# A helical minibinder against a Rhabditida RGS domain

The surface covered by this binder lay on an RGS domain-containing protein from Rhabditida. It comprised two helical stretches rich in charged side chains, a loop phenylalanine and a separate, largely polar loop. The 75-residue binder faced it with helices 2 and 3.

Target sequence: MELRDGLEGCGRRGNIEGFAVAIRAILLSLDELLKCVPDGCLLFRTFLKGEFSDENVDFWIECEEFRKMKEGKKSTIQKAHAIYNQYIAEQSPKEVNLDSDTRAATKAALESGARLNTFSLAQTRIEQLMAKDSYRRFLKSKLFLDLLNNGSTSNGSTESSTEKLPQADHKDRGR

Starting binder: NIYKLINKVKKLLKILEKSKDPEAQDAKFGASSRVKSYKRVLKKYGKKNYKEIKKKLKEDYRLTKDVVEKLLKKQ

In silico complex, binder last:
Amino acid sequence: MELRDGLEGCGRRGNIEGFAVAIRAILLSLDELLKCVPDGCLLFRTFLKGEFSDENVDFWIECEEFRKMKEGKKSTIQKAHAIYNQYIAEQSPKEVNLDSDTRAATKAALESGARLNTFSLAQTRIEQLMAKDSYRRFLKSKLFLDLLNNGSTSNGSTESSTEKLPQADHKDRGR
Amino acid sequence: NIYKLINKVKKLLKILEKSKDPEAQDAKFGASSRVKSYKRVLKKYGKKNYKEIKKKLKEDYRLTKDVVEKLLKKQ
Repeated sequence: MELRDGLEGCGRRGNIEGFAVAIRAILLSLDELLKCVPDGCLLFRTFLKGEFSDENVDFWIECEEFRKMKEGKKSTIQKAHAIYNQYIAEQSPKEVNLDSDTRAATKAALESGARLNTFSLAQTRIEQLMAKDSYRRFLKSKLFLDLLNNGSTSNGSTESSTEKLPQADHKDRGR
Repeated sequence: NIYKLINKVKKLLKILEKSKDPEAQDAKFGASSRVKSYKRVLKKYGKKNYKEIKKKLKEDYRLTKDVVEKLLKKQ
């Protein structure tokens, strides 16, 4: 996935579009945002990248796509191993934080034939992590609040204004 | 230094681990995951992100400490 295409489409195509995404993020659960609001998903991923944790949402998305594949195909089995080696194996490039029991259960499920539910437990754990921590922090972040304020304040006015207006900058990050 | 700050956060997380309070468990889960991510970034990129990670760890320490203090007040 290209960072530039998604990020600019999500957060910068227009204040009205960003405002609508922000409103839906307030009204929706994380799961609904990730499945149904592509621009919201990309915005949340941008937040996670700034927190050095975008592997969590990348993993969640890959697991969601994996469950929709055809069971028993060679390509499905190859994809399962790719996901494991990228996100779950110790010291993997995008290793997500899983407890030892969940990691072991996922490895056993992979070795037992890589059924479509191979990653369901791990996906649920990471979704819970994001929903209870990262998403709540996202909804309070400068990135998110700037979209609410600029859309609300700049609605129908100067699109030439910088998106980093001082009064929208949350200097309360230290609280 | 940054590793001393990591250890401070980990000490608070051990206190939260002993509690069955849902807020304490959520805070522990979130902060432990972020610490793991910071350690991975430090290992992979060295000091490139040192200042930003230190800033985030200070915030994690403050937030985790607030949860611990709330937990102790319930006793």

All structures and outcomes here came from computation, and no affinity was measured. Each mutant was built on the baseline, the best design up to that point, and compared with it. Substituted residues always belong to the binder, and the contact partners named for them belong to the target.

## Arg34 and the contacts around target Phe52

The first mutant had leucine in place of both Arg34 and Glu52. Arg34 had formed a salt bridge with target Asp133 and packed against Arg137, while Glu52 had rested on target Phe52. The pair was predicted to make the binder far less potent than the baseline. No reliable pose emerged. Leucine cannot pair with aspartate, so losing the salt bridge was a plausible cause.

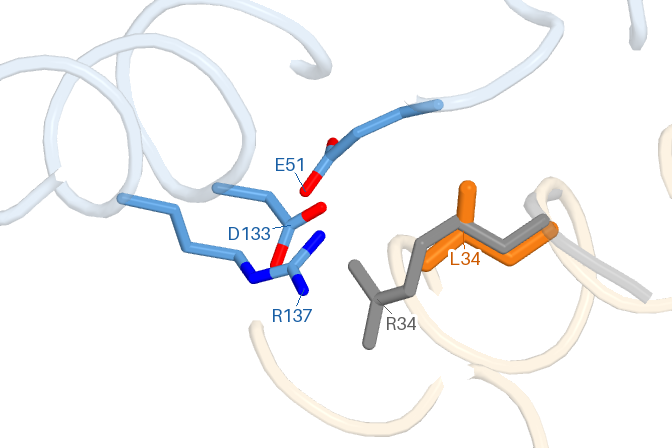
Leucine in place of Arg34, overlaid on the baseline pose near target Glu51, Asp133 and Arg137, with the old side chain gray, the new one orange and target residues blue. Only one of the repeated predictions is pictured each time, with dashes for its possible hydrogen bonds; the text follows the consensus of the predictions, so the two can differ.

Next came asparagine in place of Ser32, which had grazed target Asn97, and glutamine in place of Tyr38, which had packed against Phe52. After these substitutions, the binder showed a loss in predicted affinity. Its placement was uncertain. Removing an aromatic neighbour of Phe52 may have hurt, though the two changes were not separated.

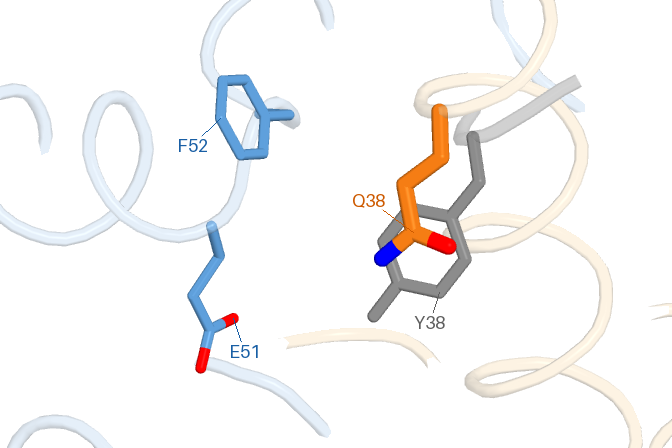
Glutamine in place of Tyr38, with target Glu51 and Phe52.

Tyrosine in place of Val41 was paired with leucine in place of Glu52, both at positions touching target Phe52. The modelled complex held about as tightly as the baseline. Both new side chains still met Phe52; binder Ser37 gained contact with target Ser53, and binder Lys56 lost Glu51. Leucine at 52 thus seemed tolerable, pointing to Arg34 as the likelier source of the first mutant's loss.

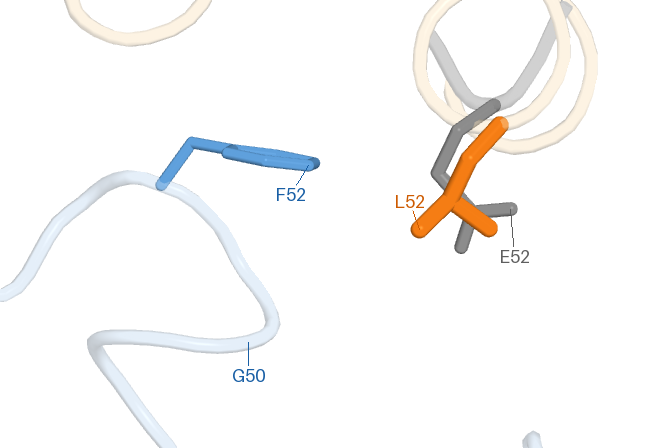
Leucine in place of Glu52, with target Gly50 and Phe52.

## The middle of helix 2

One mutant combined glutamine in place of Ser33, tyrosine in place of Glu59, glutamine in place of Asp60 and leucine in place of Arg62. Only Ser33 had made steady contact, against target Asn97 and Leu129. The computed effect was a sharp reduction in binding. The binder could not be placed with confidence. Glutamine may have been too long for the serine's space, although helix 3 also lost three charges.

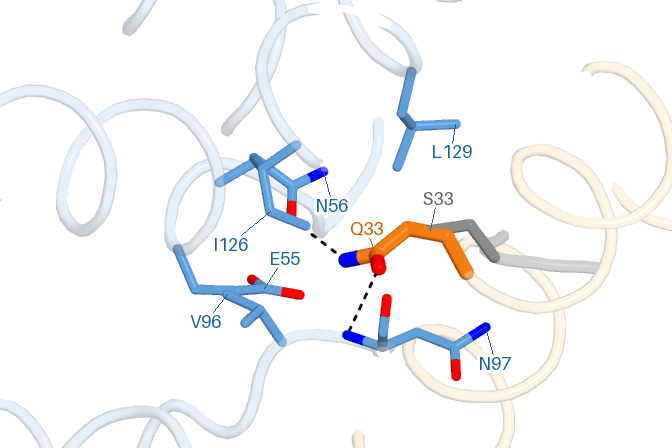
Glutamine in place of Ser33, with target residues including Asn56, Asn97 and Leu129.

Leucine in place of Ser33 was then tried with tyrosine in place of Arg40. Besides the serine's contacts, this involved the arginine's salt bridge to target Glu55 and its hydrogen bond to the Glu95 backbone. Predicted engagement of the target fell far below the baseline. There was no dependable pose. Crowding at 33 and the missing positive charge at 40 were both possible reasons.

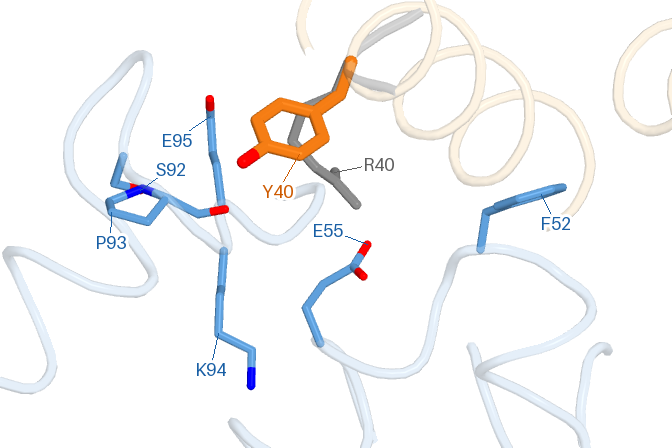
Tyrosine in place of Arg40, overlaid on the baseline pose near target Glu55, Pro93 and Glu95.

Alanine in place of Gly30, which had brushed target Leu129 and Asp133, accompanied arginine in place of Asn49, a neighbour of Phe52. This set roughly matched the baseline in predicted binding. Ala30 packed against Asp133, while Arg49 scarcely reached Phe52. Hydrogen bonds appeared from binder Ser33 to target Asn97 and from binder Lys56 to the target Gly50 backbone, but Lys56 lost Glu51. Gains and losses may have cancelled.

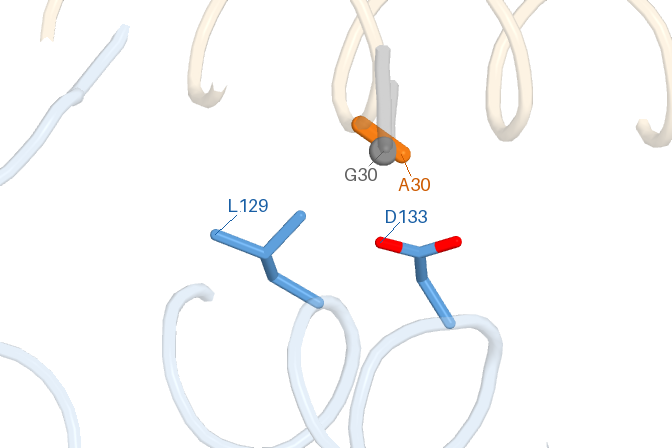
Alanine in place of Gly30, with target Leu129 and Asp133.

## Helix 3 and the Phe29 patch

The next mutant had glutamate in place of Lys28, tyrosine in place of Asn49, leucine in place of Lys56 and glutamate in place of Leu63. Asn49 had touched target Phe52, and Lys56 both Glu51 and Phe52; the other two had no steady partner. Together they were predicted to make the binder more potent, and all four entered the baseline. Tyr49 and Leu56 kept the same partners, Glu63 just reached target Arg137, and Glu28 made no steady contact. More hydrophobic cover for Phe52 may have helped, but no substitution was isolated.

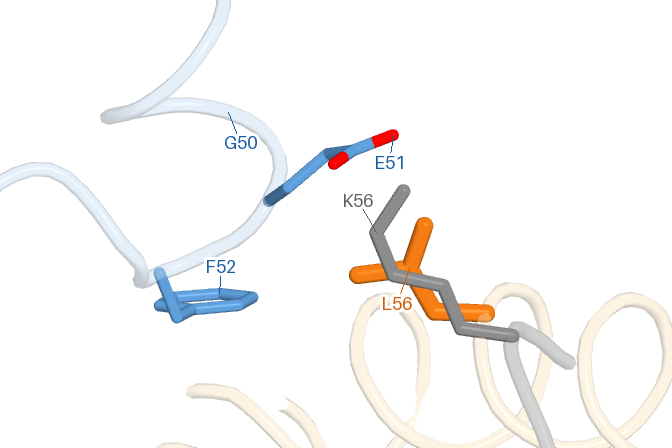
Leucine in place of Lys56, with target Gly50, Glu51 and Phe52.

Lysine in place of Glu17, which lay off the interface, came with tryptophan in place of Phe29, which in this baseline lay against target Asn97 and Leu129. The binder gained predicted affinity, and both substitutions were carried forward. Trp29 packed against Arg125, Gln128 and Leu129 and hydrogen-bonded to the Asn97 backbone. Its broader ring and NH donor offered a likely explanation, though Lys17 could have contributed without touching the target.

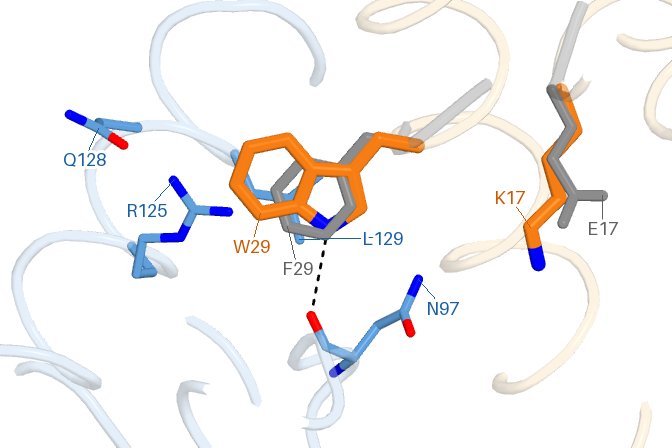
Tryptophan in place of Phe29 and lysine in place of Glu17, with target Asn97, Arg125, Gln128 and Leu129.

## Helix 2 opposite target Asn97 and Glu55

Proline in place of Gly30 was combined with threonine in place of Ser32, lysine in place of Arg40 and valine in place of Leu56. Gly30 had skimmed target Leu129 and Asp133, Ser32 had hydrogen-bonded to Asn97, Arg40 had held Glu55 and Glu95, and Leu56 had covered Glu51 and Phe52. The complex was modelled as much less tight than the baseline. No trustworthy pose was found. Proline may have distorted helix 2, and lysine offers fewer hydrogen bonds than arginine.

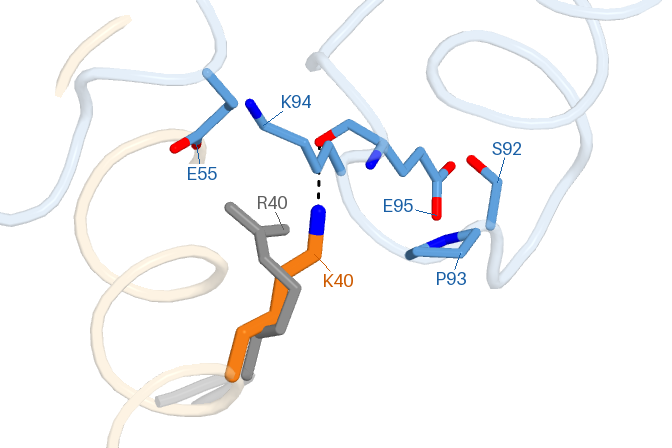
Lysine in place of Arg40, with target residues including Glu55, Pro93 and Glu95.

Another mutant had asparagine in place of Gly30 and tyrosine in place of Ser33, small residues that had faced target Asp133 and Asn97 respectively, both near Leu129. Predicted binding dropped steeply. The pose was again unresolved. Every mutant enlarging Ser33 had now fared badly, suggesting little room there, although each carried other changes.

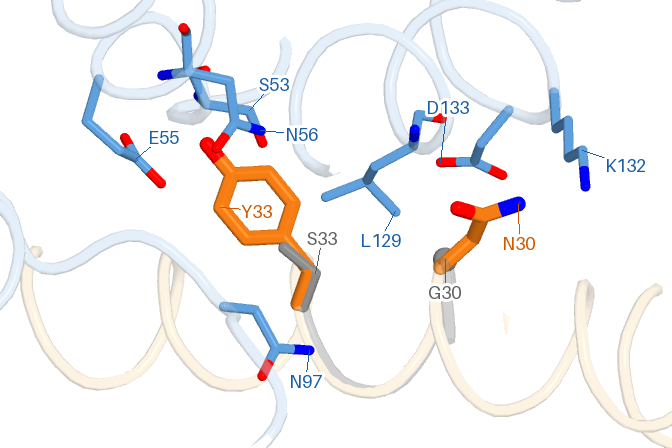
Tyrosine in place of Ser33 and asparagine in place of Gly30, overlaid on the baseline pose near target Asn97, Leu129 and Asp133.

Arginine in place of Ser37, a hydrogen-bond partner of target Glu55, was joined by methionine in place of Leu56, which had lain against Glu51 and Phe52. The computed effect on target engagement was a large decline. No convincing arrangement emerged. Although its charge complemented Glu55, arginine may have been too long for this position.

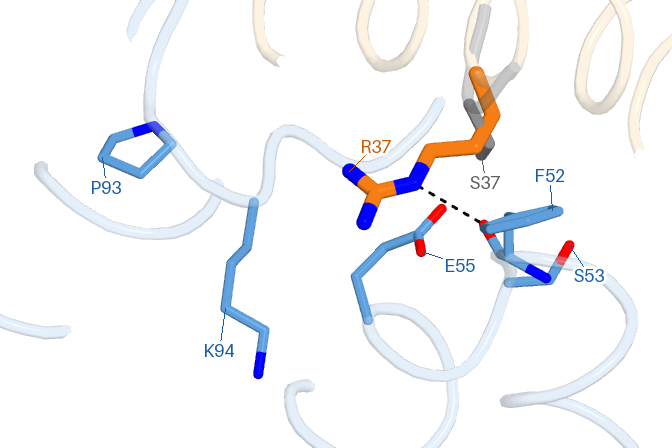
Arginine in place of Ser37, with target residues including Phe52, Ser53 and Glu55.

## Outlying positions and the helix 2 face

Leucine in place of Ala31 and glutamate in place of Tyr50 altered two positions without steady target contact. The pair stood about level with the baseline in predicted binding. Neither new side chain engaged the target, which probably explained the lack of change.

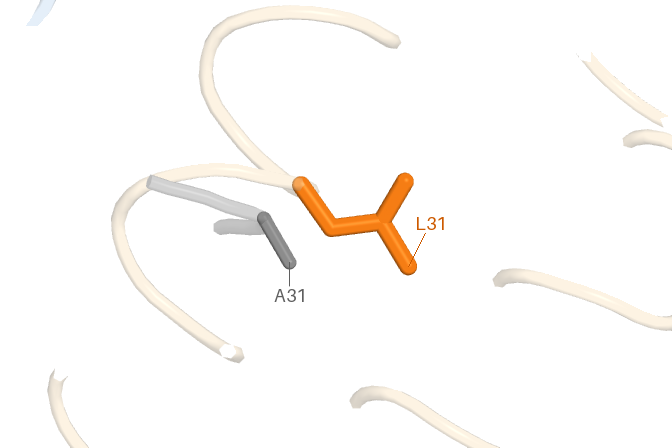
Leucine in place of Ala31, with no target residue close enough to be drawn.

Leucine in place of Ala31, still without a partner, was also paired with alanine in place of Val41, which had packed against target Phe52. This mutant was predicted to be more potent and became the baseline, with both substitutions. Ala41 still touched Phe52, and Leu31 remained off the interface. Binder Ser37 gained packing with target Ser53 and binder Arg40 with Glu95, while Trp29 lost its hydrogen bond. Alanine may have let helix 2 settle differently. It was the likelier contributor given the preceding mutant, but smaller was not simply better, since tyrosine had been tolerated at 41.

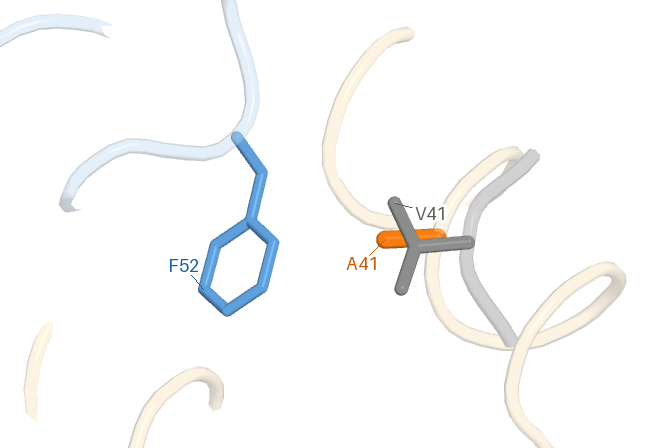
Alanine in place of Val41, with target Phe52.

The following mutant carried phenylalanine in place of both Tyr3 and Trp29, asparagine in place of Ser37 and lysine in place of Leu56. Tyr3 had no steady partner; Trp29 had covered target Arg125, Gln128 and Leu129, Ser37 had met Ser53 and Glu55, and Leu56 had touched Glu51 and Phe52. Predicted affinity stayed near parity with the baseline. The pose shifted: Phe29 met target Leu129 and Lys132, Lys56 formed a salt bridge with Glu51, and binder Ser33, Asn37 and Arg40 hydrogen-bonded to Asn97. These bonds may have offset the salt bridges lost by binder Asp26 and Arg40.

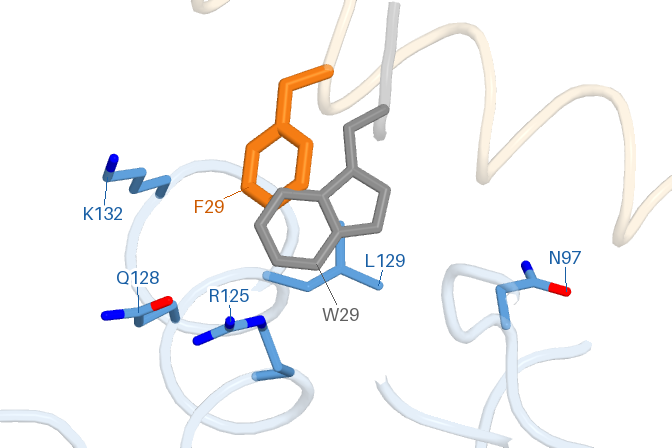
Phenylalanine in place of Trp29, with target Asn97, Arg125, Gln128, Leu129 and Lys132.

## Target Asp133, Arg137 and the Phe52 loop

Lysine in place of Arg34 came with valine in place of both Tyr49 and Leu56, and arginine in place of Glu52. Arg34 had engaged target Asp133 and Arg137; the other three had surrounded Phe52, with Leu56 also touching Glu51. The modelled complex was far weaker than the baseline. Lys34 preserved the salt bridge, Val49 and Arg52 still touched Phe52, and Arg52 bonded to the target Gly50 backbone. Val56, however, only grazed Gly50, and binder Arg40 lost its packing with Glu95. Thinner cover around Phe52 was a plausible cause.

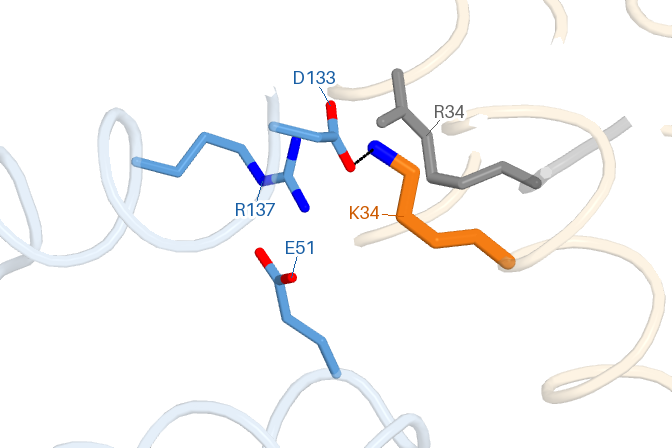
Lysine in place of Arg34, with target Glu51, Asp133 and Arg137.

Tyrosine in place of Arg34 was combined with glutamate in place of Ser37, lysine in place of Tyr38 and serine in place of Glu52. The old residues' partners had included target Asp133, Glu55, Glu51 (faintly) and Phe52, respectively. The substitutions greatly reduced predicted binding. Tyr34 packed against Glu51 and Arg137 without a salt bridge, and Glu37 hydrogen-bonded to target Asn56 but sat near the like-charged Glu55. These costs apparently outweighed new contacts, including Lys38 with the Glu51 backbone and binder Glu63 with target Arg136.

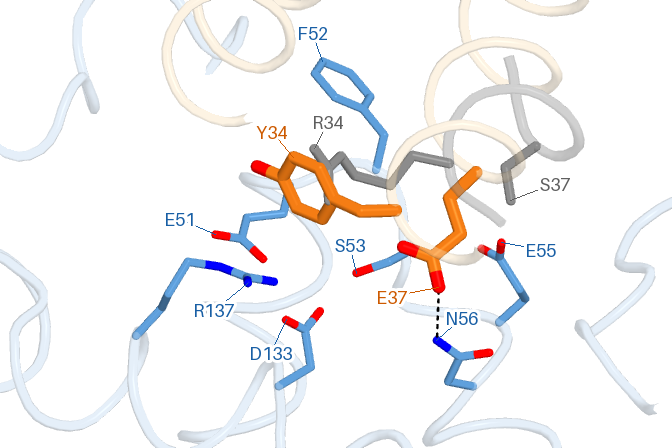
Glutamate in place of Ser37 and tyrosine in place of Arg34, with target residues including Glu55, Asn56, Asp133 and Arg137.

A further mutant had aspartate in place of both Ser32 and Arg34, tryptophan in place of Tyr38 and tyrosine in place of Leu56. Ser32 and Tyr38 had only brushed target Asn97 and Glu51, whereas Arg34 had paired with Asp133 and Leu56 had covered Glu51 and Phe52. Computed engagement was greatly diminished. In a shifted pose, Asp32 bonded to Asn97, Trp38 grazed Glu51, and Tyr56 met Gly50 and Phe52. Binder Asp34 and Asp60 both formed salt bridges with target Arg137 but lay near Asp133, where repulsion may have outweighed the gain.

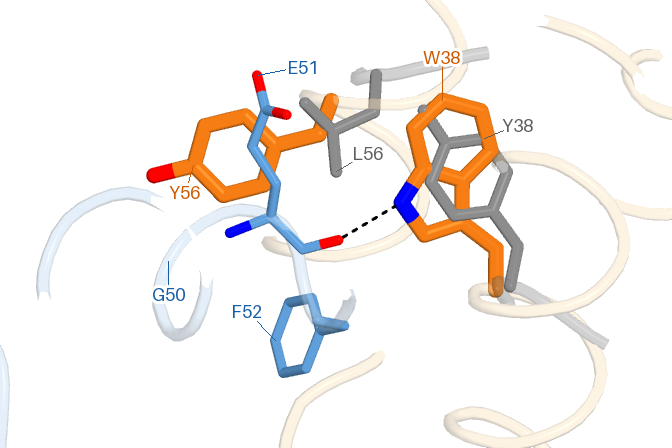
Tyrosine in place of Leu56 and tryptophan in place of Tyr38, with target Gly50, Glu51 and Phe52.

Phenylalanine in place of Ile53 and isoleucine in place of Leu56 changed two residues lying against target Phe52, the latter also against Glu51. This set fell far short of the baseline in predicted binding. Both new side chains still met Phe52, but Ile56 missed Glu51. That small difference did not explain so large a loss; a poor fit of the ring or the β-branched side chain was possible.

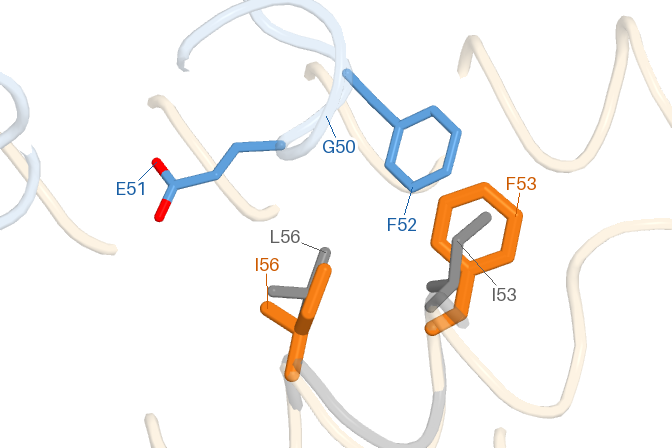
Isoleucine in place of Leu56 and phenylalanine in place of Ile53, with target Gly50, Glu51 and Phe52.

## What the target wants from a binder

The best design was the mutant that introduced Leu31 and Ala41, retaining Lys17, Glu28, Trp29, Tyr49, Leu56 and Glu63 from earlier baselines. It had a confidently modelled interface and was predicted to bind far better than the starting binder.

Final binder: NIYKLINKVKKLLKILKKSKDPEAQDAEWGLSSRVKSYKRALKKYGKKYYKEIKKLLKEDYRETKDVVEKLLKKQ

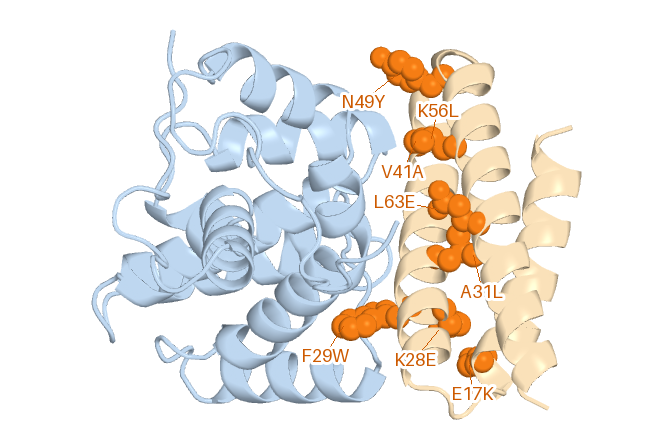
The whole final complex, with the target pale blue, the binder pale orange and the side chains that differ from the start as orange spheres.

The predictions favored an aromatic residue at binder position 29, against target Leu129, and close packing around target Phe52 from binder Ala41, Tyr49, Glu52, Ile53 and Leu56. Lysine also served at 56, whereas mutants with valine, isoleucine, methionine or tyrosine there fared badly.

Between these patches, they favored small polar residues: serine at 33, and serine or possibly asparagine at 37. Complementary charges completed the interface, with binder Asp26 opposite target Lys132, Arg34 opposite Asp133, and Arg40 reaching Glu55 and the Glu95 backbone.

The predictions argued against bulk at 33, long charged side chains at 37, proline within helix 2, removal of the positive charge at 34 or 40, and acidic residues beside target Glu55 or Asp133. Because every mutant carried several substitutions, these preferences remained inferences from combinations.